Scientist: The target is a C-type lysozyme inhibitor domain-containing protein from Alphaproteobacteria.

Target sequence: MFTRGLVFLSLALSTPALAATELADQATGAVYVLSDAVDGKVLLTSKADGGTDAYVLSQDTCYATHPIYGVGAWQAVDGGWRVMVQGTQILSFKGPAPLQNPACVPQ

Starting minibinder: QNNLSPIAMEQMDLVVKLFENGSKSEKEAYKIIEFVGSKSYYSEEDKKEFKKIFEKRIEEVKKKQ

This is the structural model for those sequences.
Amino acid sequence: MFTRGLVFLSLALSTPALAATELADQATGAVYVLSDAVDGKVLLTSKADGGTDAYVLSQDTCYATHPIYGVGAWQAVDGGWRVMVQGTQILSFKGPAPLQNPACVPQ
Amino acid sequence: QNNLSPIAMEQMDLVVKLFENGSKSEKEAYKIIEFVGSKSYYSEEDKKEFKKIFEKRIEEVKKKQ
């Protein structure tokens, strides 16, 4: 009898689509979406209304640019990363920063 | 002859690349760019020029695909 066929554990609950990375701002719970990195840049967009708020994060400069706020910075911090504009934390997320640059830290 | 924001143009460049590589749909890209234009410019003439540049870039990508 076909004993080999009975060993299958069906792990068919995988979601095959690469989910866009979704992050929640720690202060407000607002959900943002991270794009793939292209040329050392990542787009961070609000999930509400498909991008009614957007930042471009740049690896080389540590910049987080915004059409209203101008030039801010993304920074790795303990347990997460954040977006700062003119000394004010605008967004804070758990987990690794979407880009890697050891200079992009507070100070 | 408009005074396009370098920040807005940087965002457009990235959004067009994300559309080109399939990470963003045309609809998603348009939504982002309409937001960027509305927040980057106070003049309707500048907003129209910004959107016109974006539309041209999107159509160029579609011709290559």

All structures and binding effects here are computed predictions, not laboratory measurements.

The first round changes the binder's K to Y at position 31, K to L at 39 and S to V at 40. K39 rests on target P67 and I68, while K31 and S40 graze target G50 and P67, respectively. How does the variant fare in the predictions?

Colleague: Far worse, so the starting design remains the parent sequence. V40 meets target P67, but Y31 finds no steady partner and L39 only skims the surface. Leucine may replace lysine's long chain poorly.

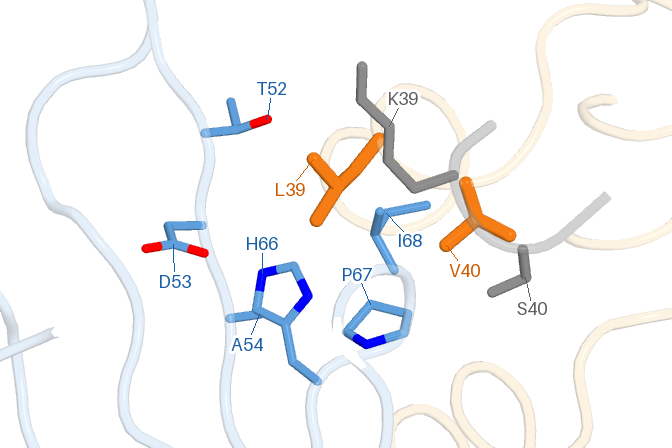
K to L at 39 and S to V at 40 near target P67 and I68, with old side chains gray, new ones orange and target residues blue. Dashes in these pictures mark polar contacts in a single prediction; the discussion ignores those that don't recur across predictions.

Scientist: Next come V to I at position 15, K to V at 39 and S to F at 40. V15 brushes target L43. Which way does predicted affinity move?

Colleague: Sharply downward, with no reliable binding geometry. Valine may be too short at 39, though any substitution here could be responsible.

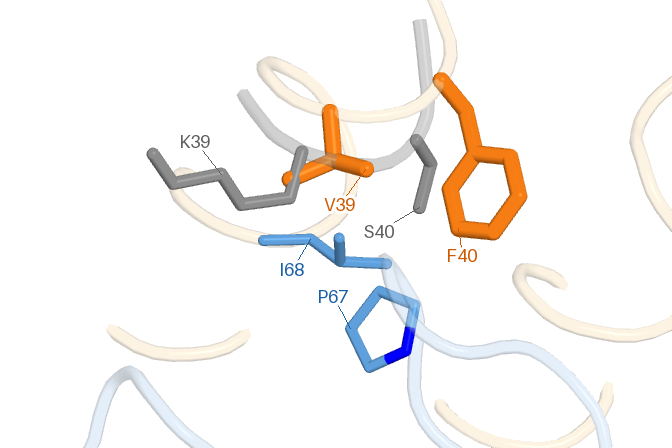
K to V at 39 and S to F at 40 near target P67 and I68.

Scientist: Categorise the predicted effect of L to P at position 18 and N to R at 21. L18 lies against target S35 and L43, and N21 grazes target V38.

Colleague: Strongly affinity-reducing, and the binder's placement is uncertain. Proline probably disrupts the first helix.

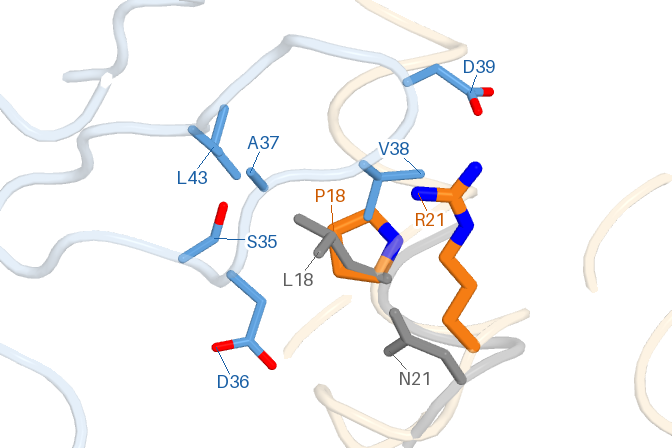
L to P at 18 and N to R at 21, overlaid on the parent pose near target S35, V38 and L43.

Scientist: Take Q to R at position 11, L to Q at 18 and K to L at 39. Q11 hydrogen-bonds to the backbone of target A54 and T65. True or false: predicted affinity rises.

Colleague: False; it plunges, and no convincing complex forms. Arginine may not fit those backbone groups, and glutamine suits target L43 less well than leucine.

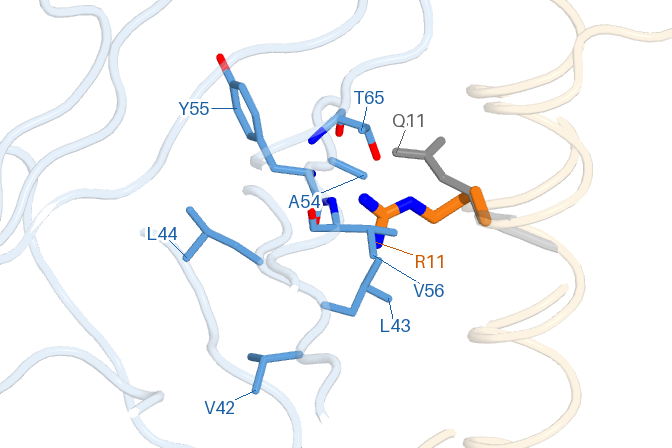
Q to R at 11, overlaid on the parent pose near target A54, V56 and T65.

Scientist: With E to I at position 10, L to E at 14 and S to N at 23, do we lose predicted affinity? E10 makes a salt bridge with target K41, L14 covers target V42, L43 and V56, and S23 hydrogen-bonds to target D36.

Colleague: Yes, heavily, and the pose is unresolved. Removing a charge pair while putting a carboxylate on a hydrophobic patch is probably costly.

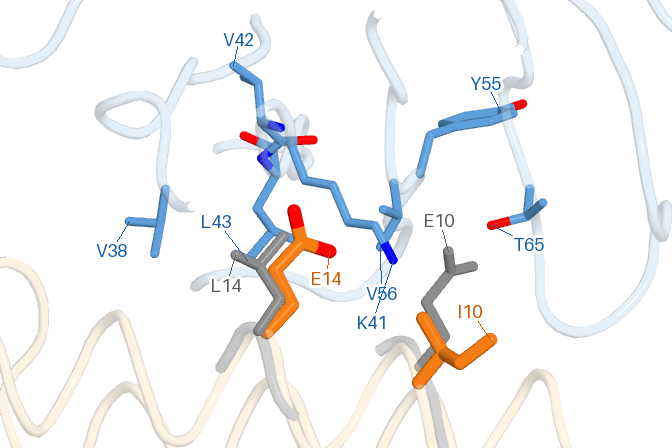
L to E at 14 and E to I at 10, overlaid on the parent pose near target K41, L43 and V56.

Scientist: How do K to D at position 17, L to E at 18 and F to R at 35 fare? K17 pairs with target D39, and F35 sits on target T52 and D53.

Colleague: Far worse in the predictions, without a dependable pose. D17 would likely repel target D39, and the other substitutions turn hydrophobic contacts into charges.

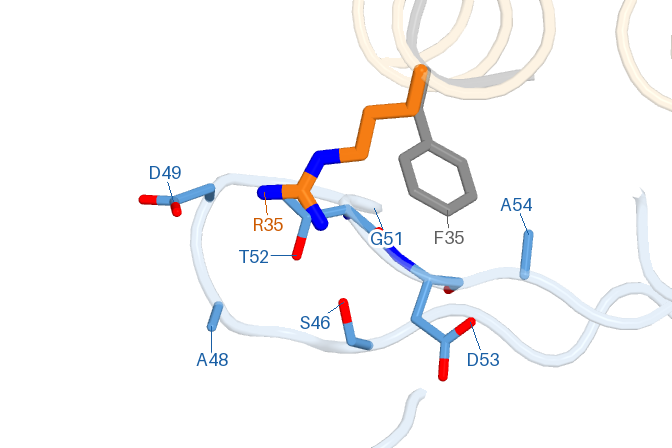
F to R at 35, overlaid on the parent pose near target T52, D53 and A54.

Scientist: Where does predicted affinity go with S to R at position 23 and F to N at 35, the residues facing target D36 and T52?

Colleague: Steeply down, leaving the docking uncertain. Arginine could in principle pair with target D36, but asparagine probably cannot replace the ring's broad surface.

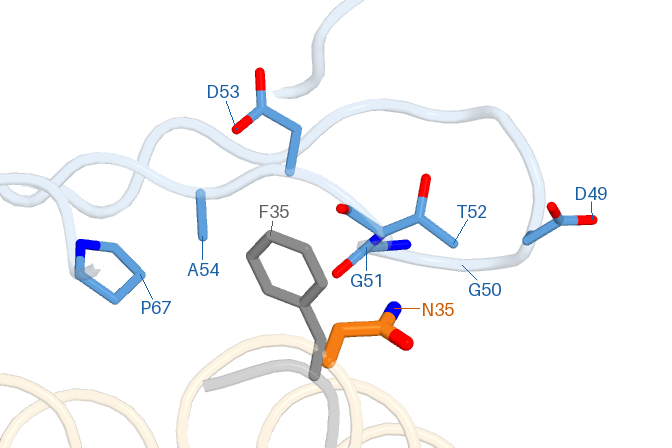
F to N at 35, overlaid on the parent pose near target T52, D53 and P67.

Scientist: Categorise Q to M at position 11, L to F at 14 and S to N at 40. Both Q11 and L14 touch target V56.

Colleague: Affinity-reducing, as predicted by the modelling. F14 adds contact with target V38, and N40 bonds to the backbone of target P67. But M11 lacks glutamine's hydrogen bonds, and binder E10 loses its bond to target T65, which may outweigh those gains.

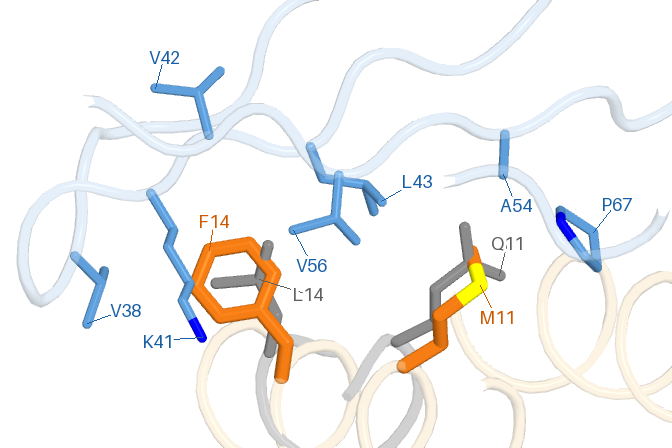
L to F at 14 and Q to M at 11 near target V38, L43, A54 and V56.

Scientist: Consider I to L at position 7, K to L at 39 and S to D at 40. I7 touches target G70. True or false: these boost predicted affinity.

Colleague: False; it falls a long way. L7 spreads onto target T65, H66 and V71, but L39 keeps only target I68, and D40 holds nothing steadily. Losing their contact with target P67 may matter.

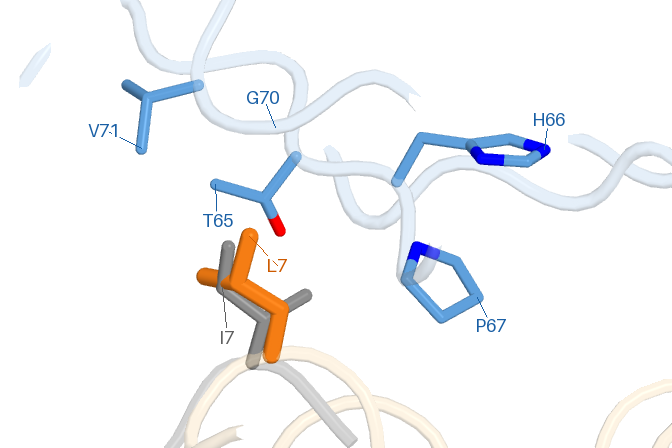
I to L at 7 near target T65, H66, G70 and V71.

Scientist: Do we lose predicted affinity with E to Q at positions 10 and 28? E10 binds target K41 and T65, while E28 has no stable partner.

Colleague: Yes, a great deal, with no trustworthy pose. Glutamine keeps the shape but drops the charge, suggesting that the salt bridge to target K41 matters.

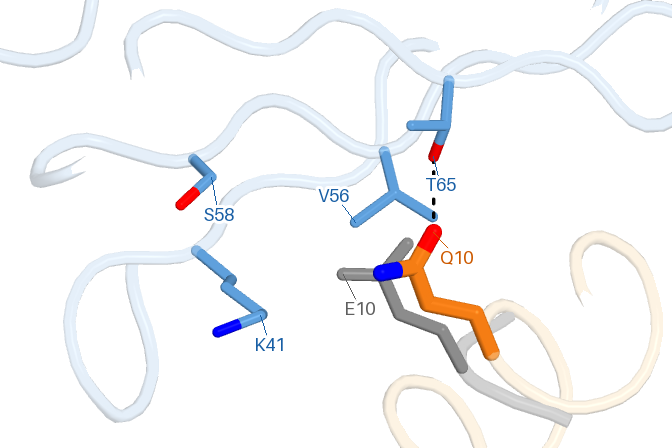
E to Q at 10, overlaid on the parent pose near target K41, V56 and T65.

Scientist: How about E to D at position 10, K to R at 17 and L to V at 18? The old residues meet target K41, D39 and L43, respectively.

Colleague: The variant is predicted to fare far worse. R17 and V18 keep their partners, and binder K24 gains a hydrogen bond to target T45, but D10 loses steady contact. Aspartate seems too short, so reach may matter alongside charge.

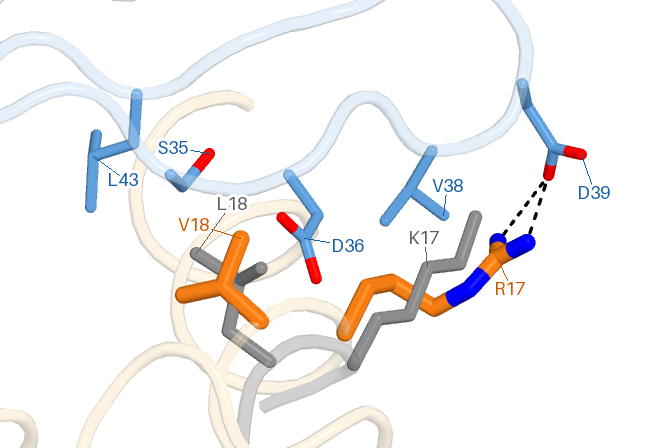
L to V at 18 and K to R at 17 near target S35, V38, D39 and L43.

Scientist: Which way does predicted affinity move with S to Y at position 23, F to R at 35 and K to T at 39? Their partners include target D36, T52 and I68, respectively.

Colleague: Far downward, and no clear binding mode emerges. Losing both the ring and the long lysine may loosen the second helix's hold.

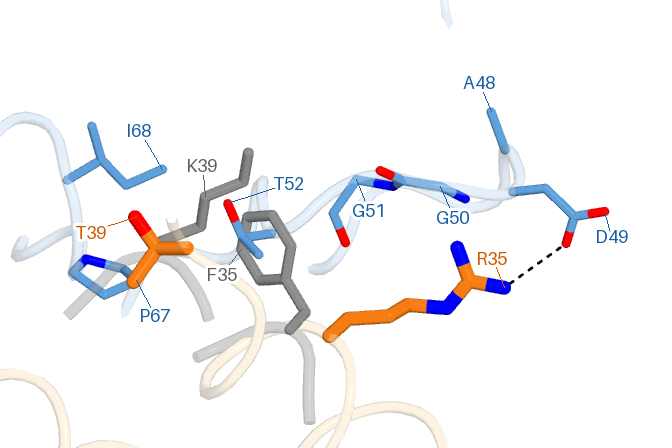
F to R at 35 and K to T at 39, overlaid on the parent pose near target T52, P67 and I68.

Scientist: Categorise Q to H at position 11 and G to A at 37. Q11 bonds to the target backbone, while G37 has no lasting target contact.

Colleague: Affinity-enhancing in the predictions, so this becomes the parent sequence. H11 keeps the backbone bonds to target A54 and T65 while packing against them, V56 and H66. Binder A37 stays off the interface but may steady its helix, so either substitution could contribute.

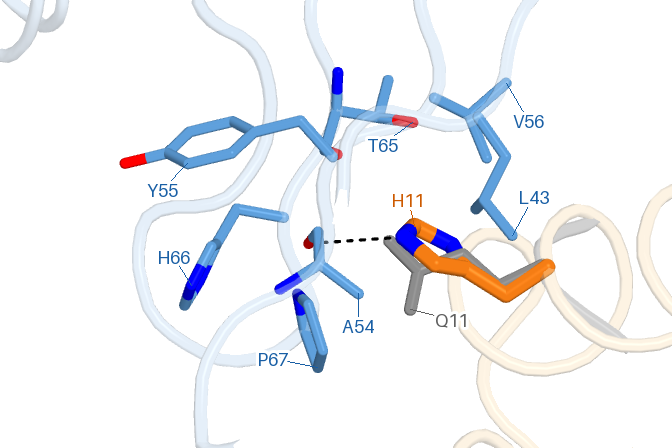
Q to H at 11 near target A54, V56, T65 and H66.

Scientist: Now take H to F at position 11, I to A at 32 and K to V at 39. I32 rests on target L43 and T45. True or false: predicted affinity improves.

Colleague: False; it drops greatly. F11 packs widely but cannot hydrogen-bond, A32 loses contact, and binder E10 lets go of target V56 and T65. V39 still touches target P67 and I68. As with methionine, packing alone seems insufficient at 11.

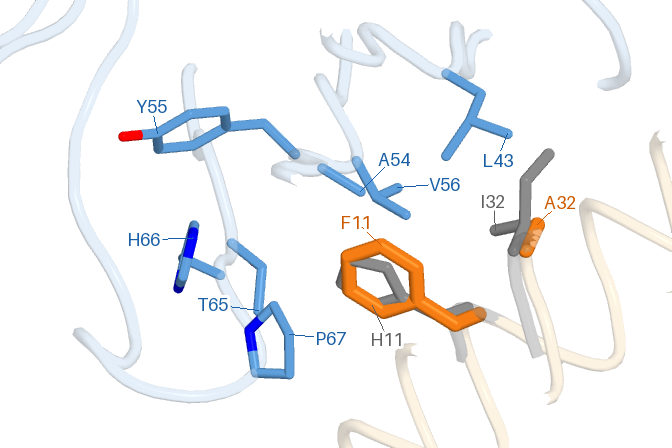
H to F at 11 and I to A at 32, with target L43, A54, V56 and T65.

Scientist: Do I to W at position 7, K to F at 17 and I to M at 32 cost predicted affinity? I7 now touches target T65, H66 and G70.

Colleague: Yes, severely, and the pose becomes unreliable. F17 cannot pair with target D39, and W7 may be too bulky.

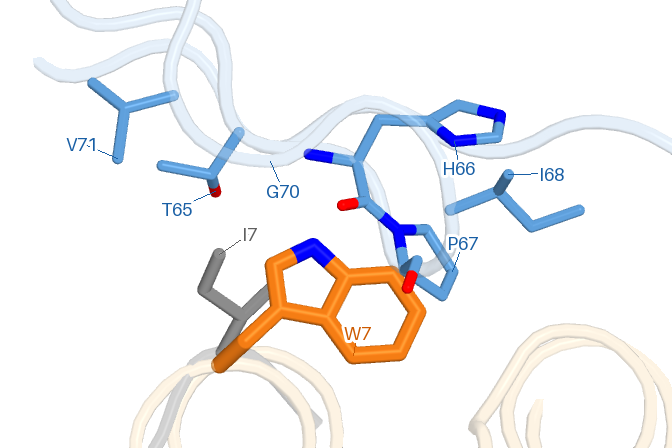
I to W at 7, overlaid on the parent pose near target T65, H66 and G70.

Scientist: How do L to K at position 18, S to G at 23 and F to W at 35 fare? S23 now only brushes target D36, and F35 also reaches target A54 and P67.

Colleague: Far worse in the predictions, with no settled placement. A charge beside target L43 is a plausible cause, but the substitutions cannot be separated.

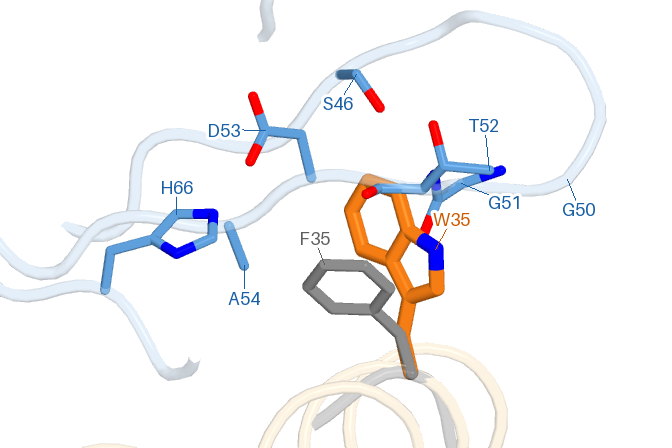
F to W at 35, overlaid on the parent pose near target T52, D53 and A54.

Scientist: Where does predicted affinity go with L to D at position 18 and S to R at 40, which face target L43 and P67?

Colleague: Sharply down, without a credible pose. Aspartate removes hydrophobic surface and may repel nearby target D36.

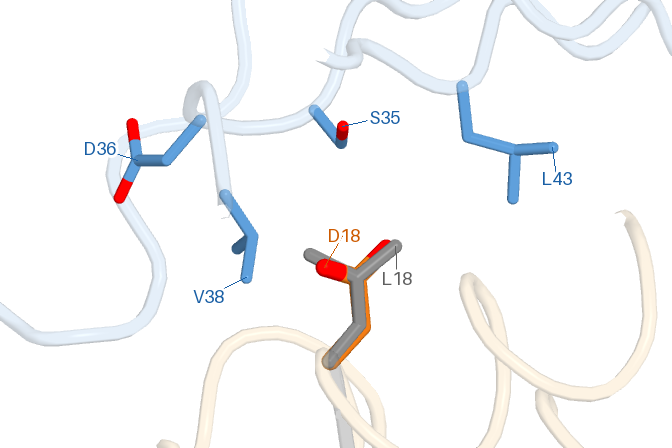
L to D at 18, overlaid on the parent pose near target S35, D36 and L43.

Scientist: Categorise H to S at position 11, L to Y at 14 and K to T at 31. H11 and L14 share target V56, and K31 rests on target G50.

Colleague: Predicted to be strongly affinity-reducing, with the geometry in doubt. Serine probably cannot reach the target backbone, and tyrosine may crowd leucine's site.

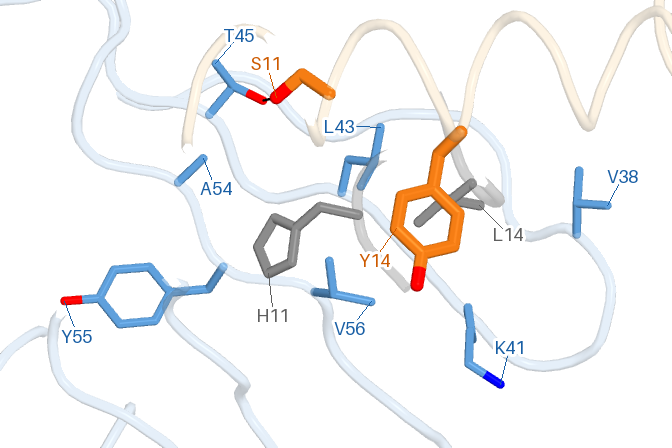
L to Y at 14 and H to S at 11 near target L43, A54 and V56.

Scientist: Take N to K at position 21, F to W at 35 and K to L at 51. N21 grazes target V38, F35 covers target T52 through A54, and K51 has no steady partner. True or false: predicted affinity rises.

Colleague: True, and all are carried forward. K21 lies against target V38, while L51 stays off the interface. W35 keeps the ring's contacts, adds target H66 and hydrogen-bonds to the backbone of target T52. That may help, though no variant isolates it. Its earlier setback may therefore reflect the accompanying substitutions at 18 and 23.

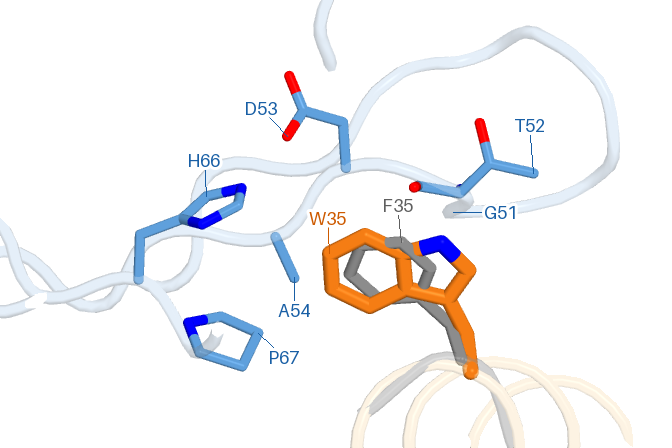
F to W at 35 near target T52, D53, A54, H66 and P67.

Scientist: Which design is best overall?

Colleague: That one, which also carries H11 and A37. It is predicted to bind far better than the start, with a confidently modelled interface.

Final sequence: QNNLSPIAMEHMDLVVKLFEKGSKSEKEAYKIIEWVASKSYYSEEDKKEFLKIFEKRIEEVKKKQ

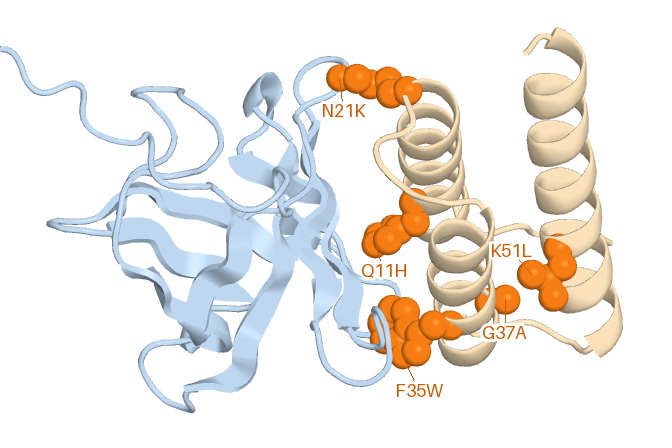
The final complex, with the target pale blue, the binder pale orange and side chains differing from the start as orange spheres.

Scientist: What does this target want from a binder?

Colleague: The predictions favor leucines at binder positions 14 and 18 over the hydrophobic patch around target L43, flanked by glutamate at 10 for target K41 and a positive residue at 17 for target D39. At 11 and 35 they favor rings that both pack and hydrogen-bond to the target backbone, namely histidine and tryptophan. Binder I7, K21, S23, K31, I32 and K39 complete the interface.

They disfavor shortening or neutralising 10, purely hydrophobic residues at 11, charges at 14, 18 or 35, proline in the first helix, and shorter residues at 39. Every round combines substitutions, so these individual preferences remain inferences.